Researcher: The target is a cyclophilin-like domain-containing protein from Actinomycetes: MKISITIGGERFSATIQDSAAGRDLVAQLPLTIDMTDHGSVEKTGPLPSPLSLAGQPDGADPEVGDVGYYAPGNDFVLYYGDQSYFPGIVIIGRLDGDAAGRIAGLEGAVTATVDVYAP

The starting minibinder has 72 residues: MSEEAREKARRAIAALKFGAFKSKERGASKEEVKEAIFAVVDDLYSSPELADVRRAIKEGLIDYIDNELFPQ

In silico complex, binder last:
């Protein structure tokens, strides 16, 4: 499943896993998410409804370019920096191309429009 | 409970404190924070063999929420 993410006139895309969590995310689209930076490694912002954790481990070790869901905060997460294993992180997809580096360059709080990908 | 289980609970408590903090920062009441975060704990640690881990996590989170996040 592919989604688009638009921030400040810049458009990014990501590939979402065909998991219960991934399907629940896509089912909520389109969304507008107010996102902020955390730890200089991620843009993060709340979802309106939780995602299913069926079949997911109790945490993950996200990599640069991962699309994540932080279950304890009900957060949609775009990782642009590396971090270690953390309980409650679920990896739900991957940013396409060079998007992580471009997102890292976006200073401060942003508003992201997230929708099903359409050319 | 085993040392492995104790370590697992300790790590989970630290991470879930962060989630509880974010919920309070977004305006949730003490009761709303507890309800939401315990639902996540029950979901992530649902297996019967994790019952002790799940209990230990909830106990640590109650202590944090009551004494640090929403001081009296």
């Amino acid at each position: 499943m592919k989604i688009s993410i638009t921030i400040g006139g810049e458009r990014f895309s990501a590939t979402i896993q065909d998991s219960a969590a991934g399907r629940d995310l896509v089912a909520q689209l389109p969304l507008t998410i107010d996102m902020t930076d955390h730890g200089s490694v991620e843009k993060t912002g709340p979802l309106p409804s939780p995602l299913s954790l069926a079949g997911q481990p109790d945490g993950a070790d996200p990599e640069v370019g991962d699309v994540g869901y932080y279950a304890p905060g009900n957060d949609f997460v775009l990782y642009y920096g590396d971090q270690s294993y953390f309980p409650g992180i679920v990896i739900i997809g991957r940013l396409d191309g060079d998007a992580a580096g471009r997102i890292a360059g976006l200073e401060g709080a942003v508003t992201a429009t997230v929708d099903v990908y359409a050319p | 409970m085993s040392e492995e289980a104790r370590e697992k609970a300790r790590r989970a408590i630290a991470a879930l404190k962060f989630g509880a903090f974010k919920s309070k920062e977004r305006g949730a009441s003490k009761e709303e924070v507890k309800e939401a975060i315990f639902a996540v704990v029950d979901d992530l640690y649902s297996s019967p063999e994790l019952a002790d881990v799940r209990r230990a996590i909830k106990e640590g989170l109650i202590d944090y929420i009551d004494n640090e996040l929403f001081p009296q």

Where do they meet?

Modeller: The complexes are modelled, so every structure and binding outcome is a prediction. The binder's first helix lies across target Tyr70, Pro72, Phe86 and Pro87, with salt bridges to Asp58 and Asp75. Its second helix meets target Leu53, Ala71 and Pro72. Each round edits the best design so far, the parent sequence, and only improvements carry forward.

Researcher: Binder Phe18 touches target His38 and Tyr70, while binder Ser23 has no steady partner. Does the F18I, S23Y variant hold on as well as before?

Modeller: Yes, and it is predicted to hold far better, so both edits stay. Ile18 meets target Tyr70 and Phe86, and Tyr23 reaches Gly73, though binder Ile37 eases off Pro72. Either new contact could explain the gain.

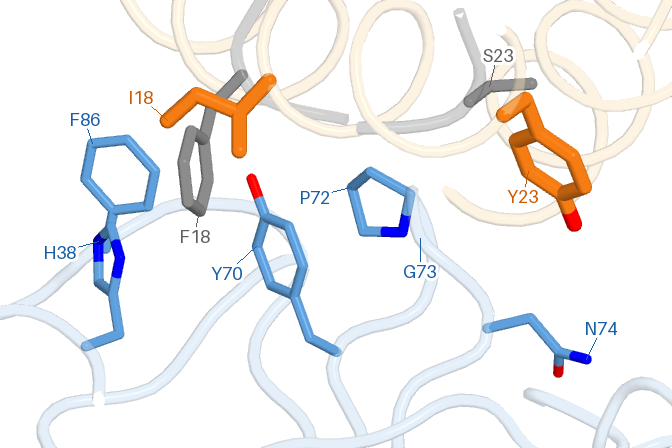
F18I and S23Y near target Tyr70, Gly73 and Phe86, with old side chains gray, new ones orange and target residues blue. Dashes in these pictures mark polar contacts in a single prediction; the description keeps to bonds found in a majority of the models.

Researcher: Binder Arg26 touches target Pro46, hydrogen-bonds to the Gly73 backbone and pairs with Asp75. Does R26I make the binder stick better?

Modeller: No, predicted binding is far worse. The variant has no reliable placement, probably because isoleucine supplies neither the charge nor the side-chain hydrogen bond.

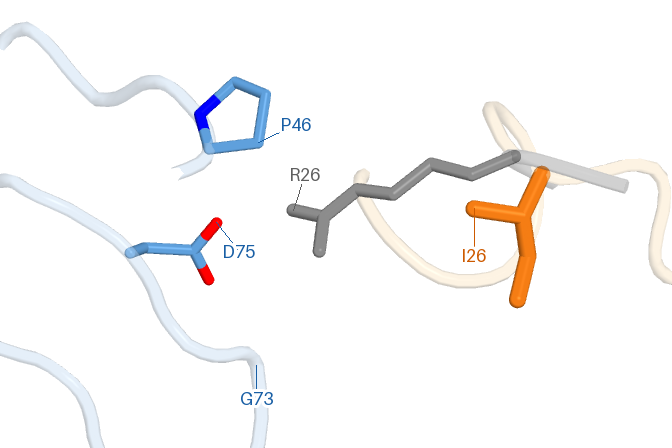
R26I beside target Pro46, Gly73 and Asp75.

Researcher: Are Y23T and R26T worth making? Both old residues contact target Gly73, and the arginine also holds Pro46 and Asp75.

Modeller: Probably not; binding is predicted to fall steeply. The pose is uncertain, but threonine is short and uncharged, so losing the arginine's interactions is again a likely cause.

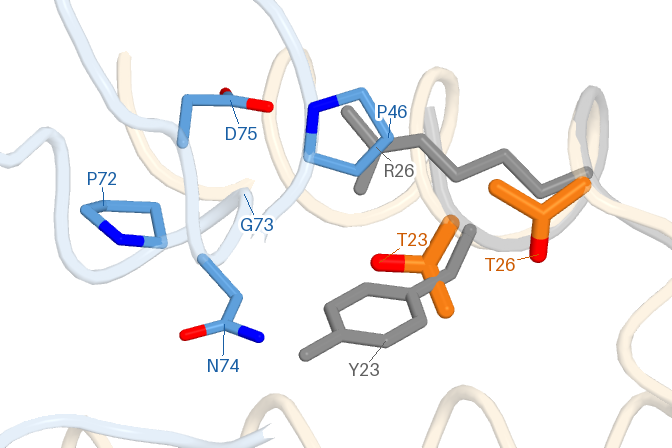
Y23T and R26T laid onto the earlier pose, near target Pro46, Gly73 and Asp75.

Researcher: Binder Gly19 grazes target Pro72 and Gly73, and binder Ile37 grazes Pro72. Could G19L with I37Y boost affinity?

Modeller: No, a large drop is expected, and no dependable pose emerges. Glycine may let the helix approach where leucine cannot fit, although the tyrosine could also crowd the site.

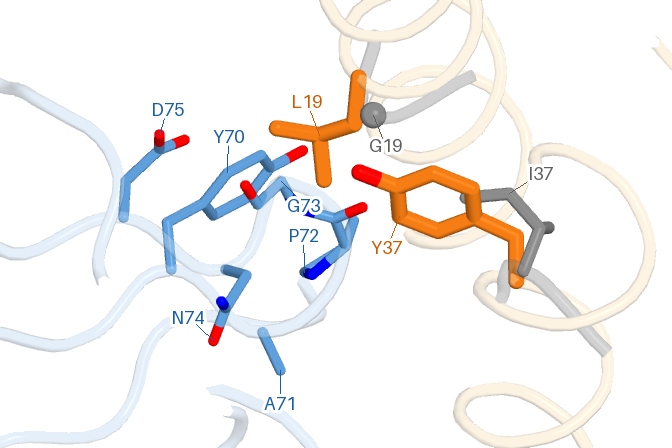
G19L and I37Y laid onto the earlier pose, near target Pro72 and Gly73.

Researcher: Binder Ile18 rests against target Tyr70 and Phe86, and binder Lys22 pairs with Asp75. Does the hold survive I18W with K22N?

Modeller: No, the predicted hold is much weaker, with the placement unresolved. Asparagine cannot form the salt bridge, and tryptophan may be too large beside those target rings.

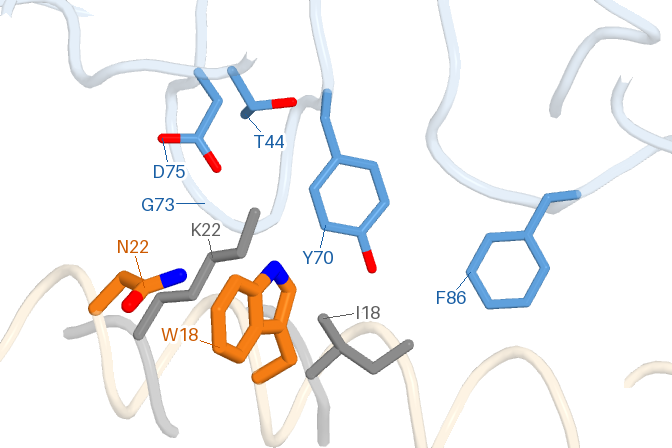
I18W and K22N with target Tyr70, Asp75 and Phe86.

Researcher: Binder Lys8 pairs with target Asp58, and binder Tyr23 covers Gly73. Do K8R and Y23M improve binding?

Modeller: No, computed binding is far worse, and the new contacts are uncertain. Arginine keeps the charge, which casts suspicion on losing the flat ring over target Gly73, but neither edit is tested alone.

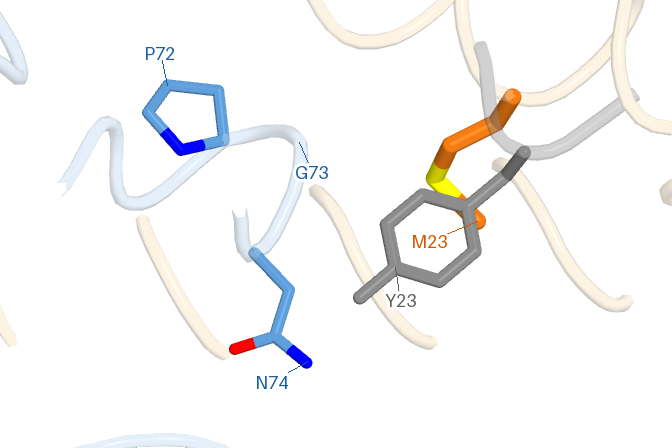
Y23M beside target Pro72, Gly73 and Asn74.

Researcher: Binder Asp43, on the second helix, touches target Leu53. Is D43V worth it?

Modeller: Probably not; binding is predicted to fall. Valine still touches Leu53, so the contacts don't explain the loss. Its lower preference for helices might contribute.

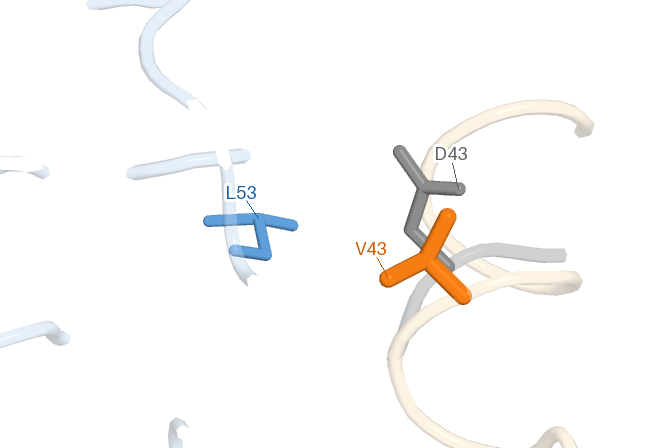
D43V next to target Leu53.

Researcher: Binder Ala14 has no steady contact, and binder Ile37 only brushes target Pro72. Could A14Y with I37V raise affinity?

Modeller: Yes, a gain is predicted, and both join the parent sequence. Tyr14 reaches target Phe86, while Val37 still just brushes Pro72. The added aromatic contact is a plausible reason, though this round cannot separate the edits.

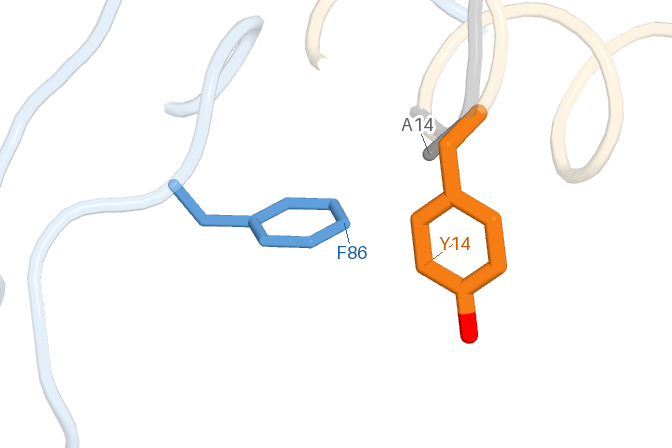
A14Y next to target Phe86.

Researcher: Binder Leu16 sits against target Pro72. Does the L16Y variant hold on as well?

Modeller: Yes, even better in the prediction, so it is kept. Tyr16 retains that contact, and binder Leu44 picks up target Gln56. Aromatic rings often stack well on proline, which may apply here.

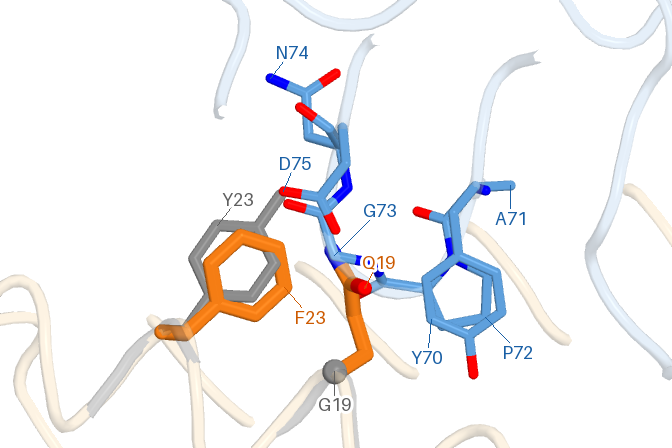
Y23F and G19Q laid onto the earlier pose, near target Pro72 and Gly73.

Researcher: Before that edit comes a separate round, on the parent sequence that still has Leu16. Binder Gly19 skims target Pro72 and Gly73, and binder Tyr23 covers Gly73. Do G19Q and Y23F make it stick better?

Modeller: No, predicted binding is far worse, with no trustworthy pose. Glutamine may not fit, or the tyrosine hydroxyl may matter. Both are dropped, and L16Y then gives the parent sequence used next.

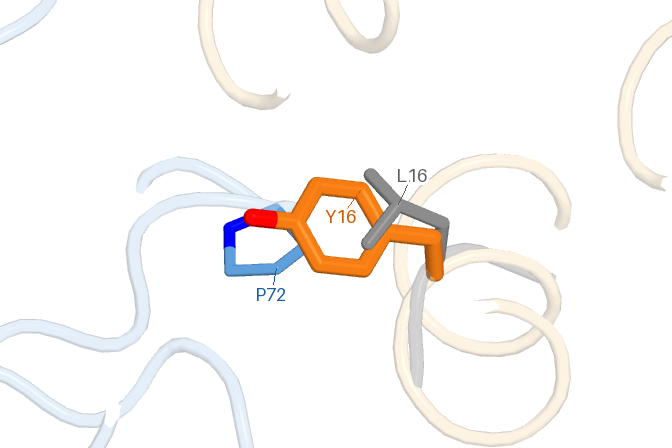
L16Y beside target Pro72.

Researcher: Binder Tyr14 touches target Phe86, while binder Ala15 nestles against Phe86 and Pro87 and hydrogen-bonds through its backbone to Tyr70. Are Y14M and A15L worthwhile?

Modeller: Probably not; a large loss is predicted. Leu15 keeps alanine's contacts, but binder Met14 and Ile18 both lose target Phe86. Binder Tyr16 gains target Pro87, and Ile18 regains Tyr70, a contact that had lapsed. Removing the ring or adding bulk may disturb the fit around Phe86.

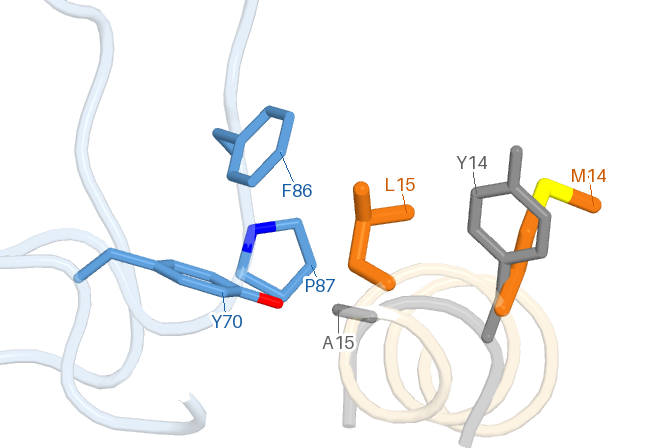
Y14M and A15L with target Tyr70, Phe86 and Pro87.

Researcher: Binder Tyr16 lies against target Pro72, which binder Ala20 grazes. Could Y16T with A20L boost affinity?

Modeller: No, it is expected to drop sharply, and the binder cannot be placed reliably. Threonine may cover the proline poorly, or leucine may crowd it.

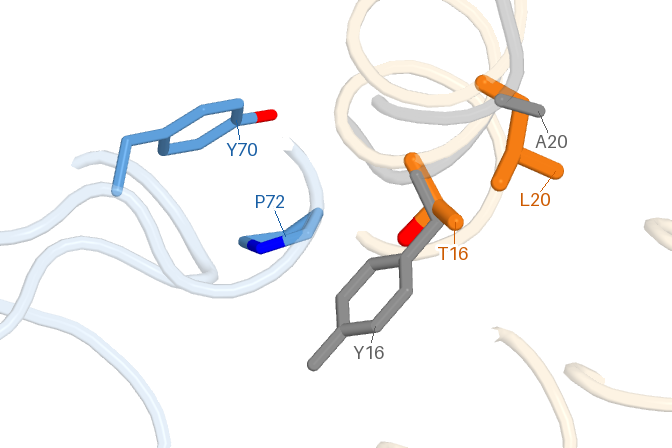
Y16T and A20L laid onto the earlier pose, near target Tyr70 and Pro72.

Researcher: Binder Gly19 now lightly contacts target Tyr70, Pro72 and Gly73. Does G19N alone preserve the hold?

Modeller: No, the modelled hold is far weaker, without a settled pose. This isolates position 19 and suggests there is little room for a side chain, consistent with the leucine and glutamine variants.

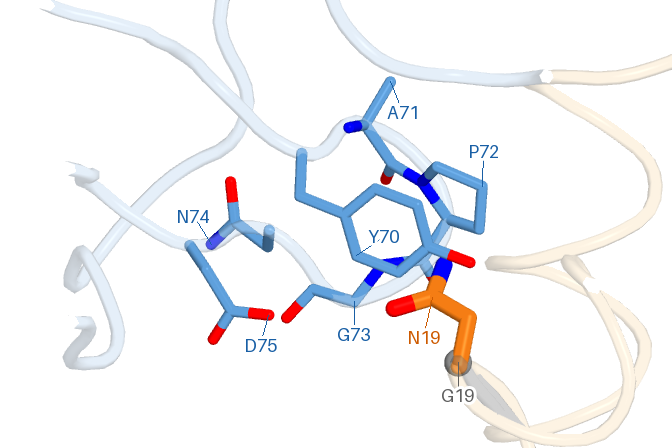
G19N laid onto the earlier pose, near target Tyr70, Pro72 and Gly73.

Researcher: Binder Lys22 forms a salt bridge with target Asp75. Does K22R tighten binding?

Modeller: No, predicted binding stays roughly level, so lysine remains. Arginine keeps the bridge, though binder Leu44 loses target Gln56. Either positive side chain seems to serve.

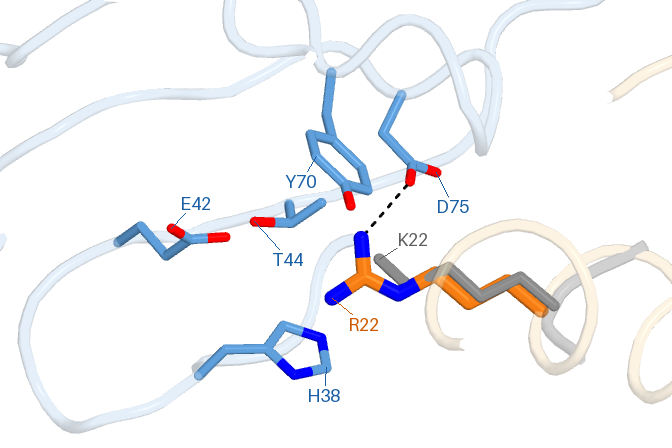
K22R with target Glu42, Tyr70 and Asp75.

Researcher: Binder Tyr16 contacts target Pro72, and Ala28, in a binder loop, has no steady partner. Is Y16W with A28L worth it?

Modeller: Probably not; binding is predicted to fall a long way. Trp16 touches target Pro72, Pro87 and Gly88, while Leu28 finds no partner. Binder Asp43 gains a hydrogen bond to the target Leu53 backbone, but binder Val40 loses Pro72 and binder Leu44 loses Gln56. Either edit might shift the second helix.

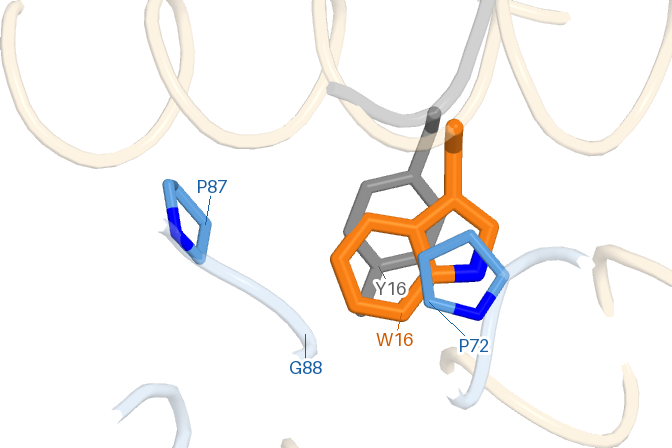
Y16W with target Pro72, Pro87 and Gly88.

Researcher: Binder Lys8 pairs with target Asp58, and binder Tyr16 meets Pro72. Could K8E with Y16M strengthen binding?

Modeller: No, much weaker binding is expected. Met16 keeps target Pro72 and binder Ile18 regains Tyr70, but Glu8 puts a negative charge beside target Asp58. Repulsion is a likely cause, perhaps alongside the lost ring.

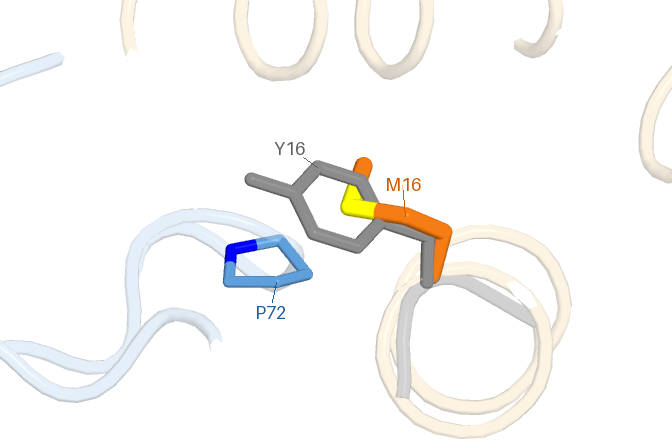
Y16M beside target Pro72.

Researcher: Which design is best overall?

Modeller: The one carrying A14Y, L16Y, F18I, S23Y and I37V, with a confidently modelled interface and far better predicted binding than the start: MSEEAREKARRAIYAYKIGAFKYKERGASKEEVKEAVFAVVDDLYSSPELADVRRAIKEGLIDYIDNELFPQ

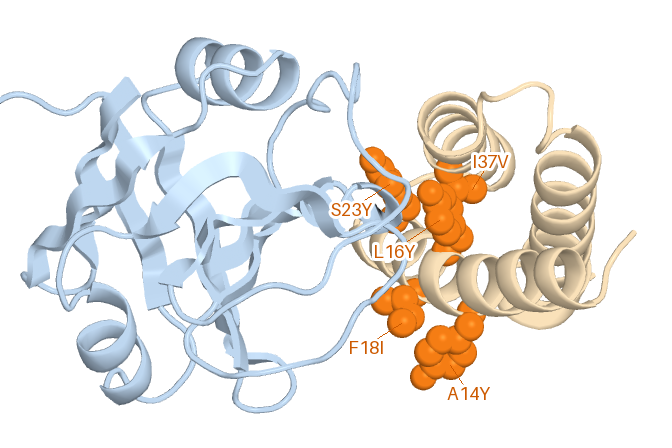
The whole final complex, with the target pale blue, the binder pale orange and side chains that differ from the start as orange spheres.

Researcher: What does this target want from a binder?

Modeller: The predictions favor positive charges facing its aspartates: binder Lys8 at target Asp58, and Arg26 plus lysine or arginine at position 22 against target Asp75. Between them, they favor binder Tyr14 and Ile18 around target Phe86, Tyr16 on target Pro72, and Tyr23 over target Gly73, though among these four only Tyr16 is introduced alone. On the second helix, binder Val40, Asp43 and Leu44 cover target Leu53.

They also favor small residues where the first helix comes closest: glycine at 19, and probably alanine at 15 and 20. They argue against bulk there, removing Arg26 and valine at 43, and, on the evidence of paired edits, against an acid at 8 or tryptophan at 16 or 18.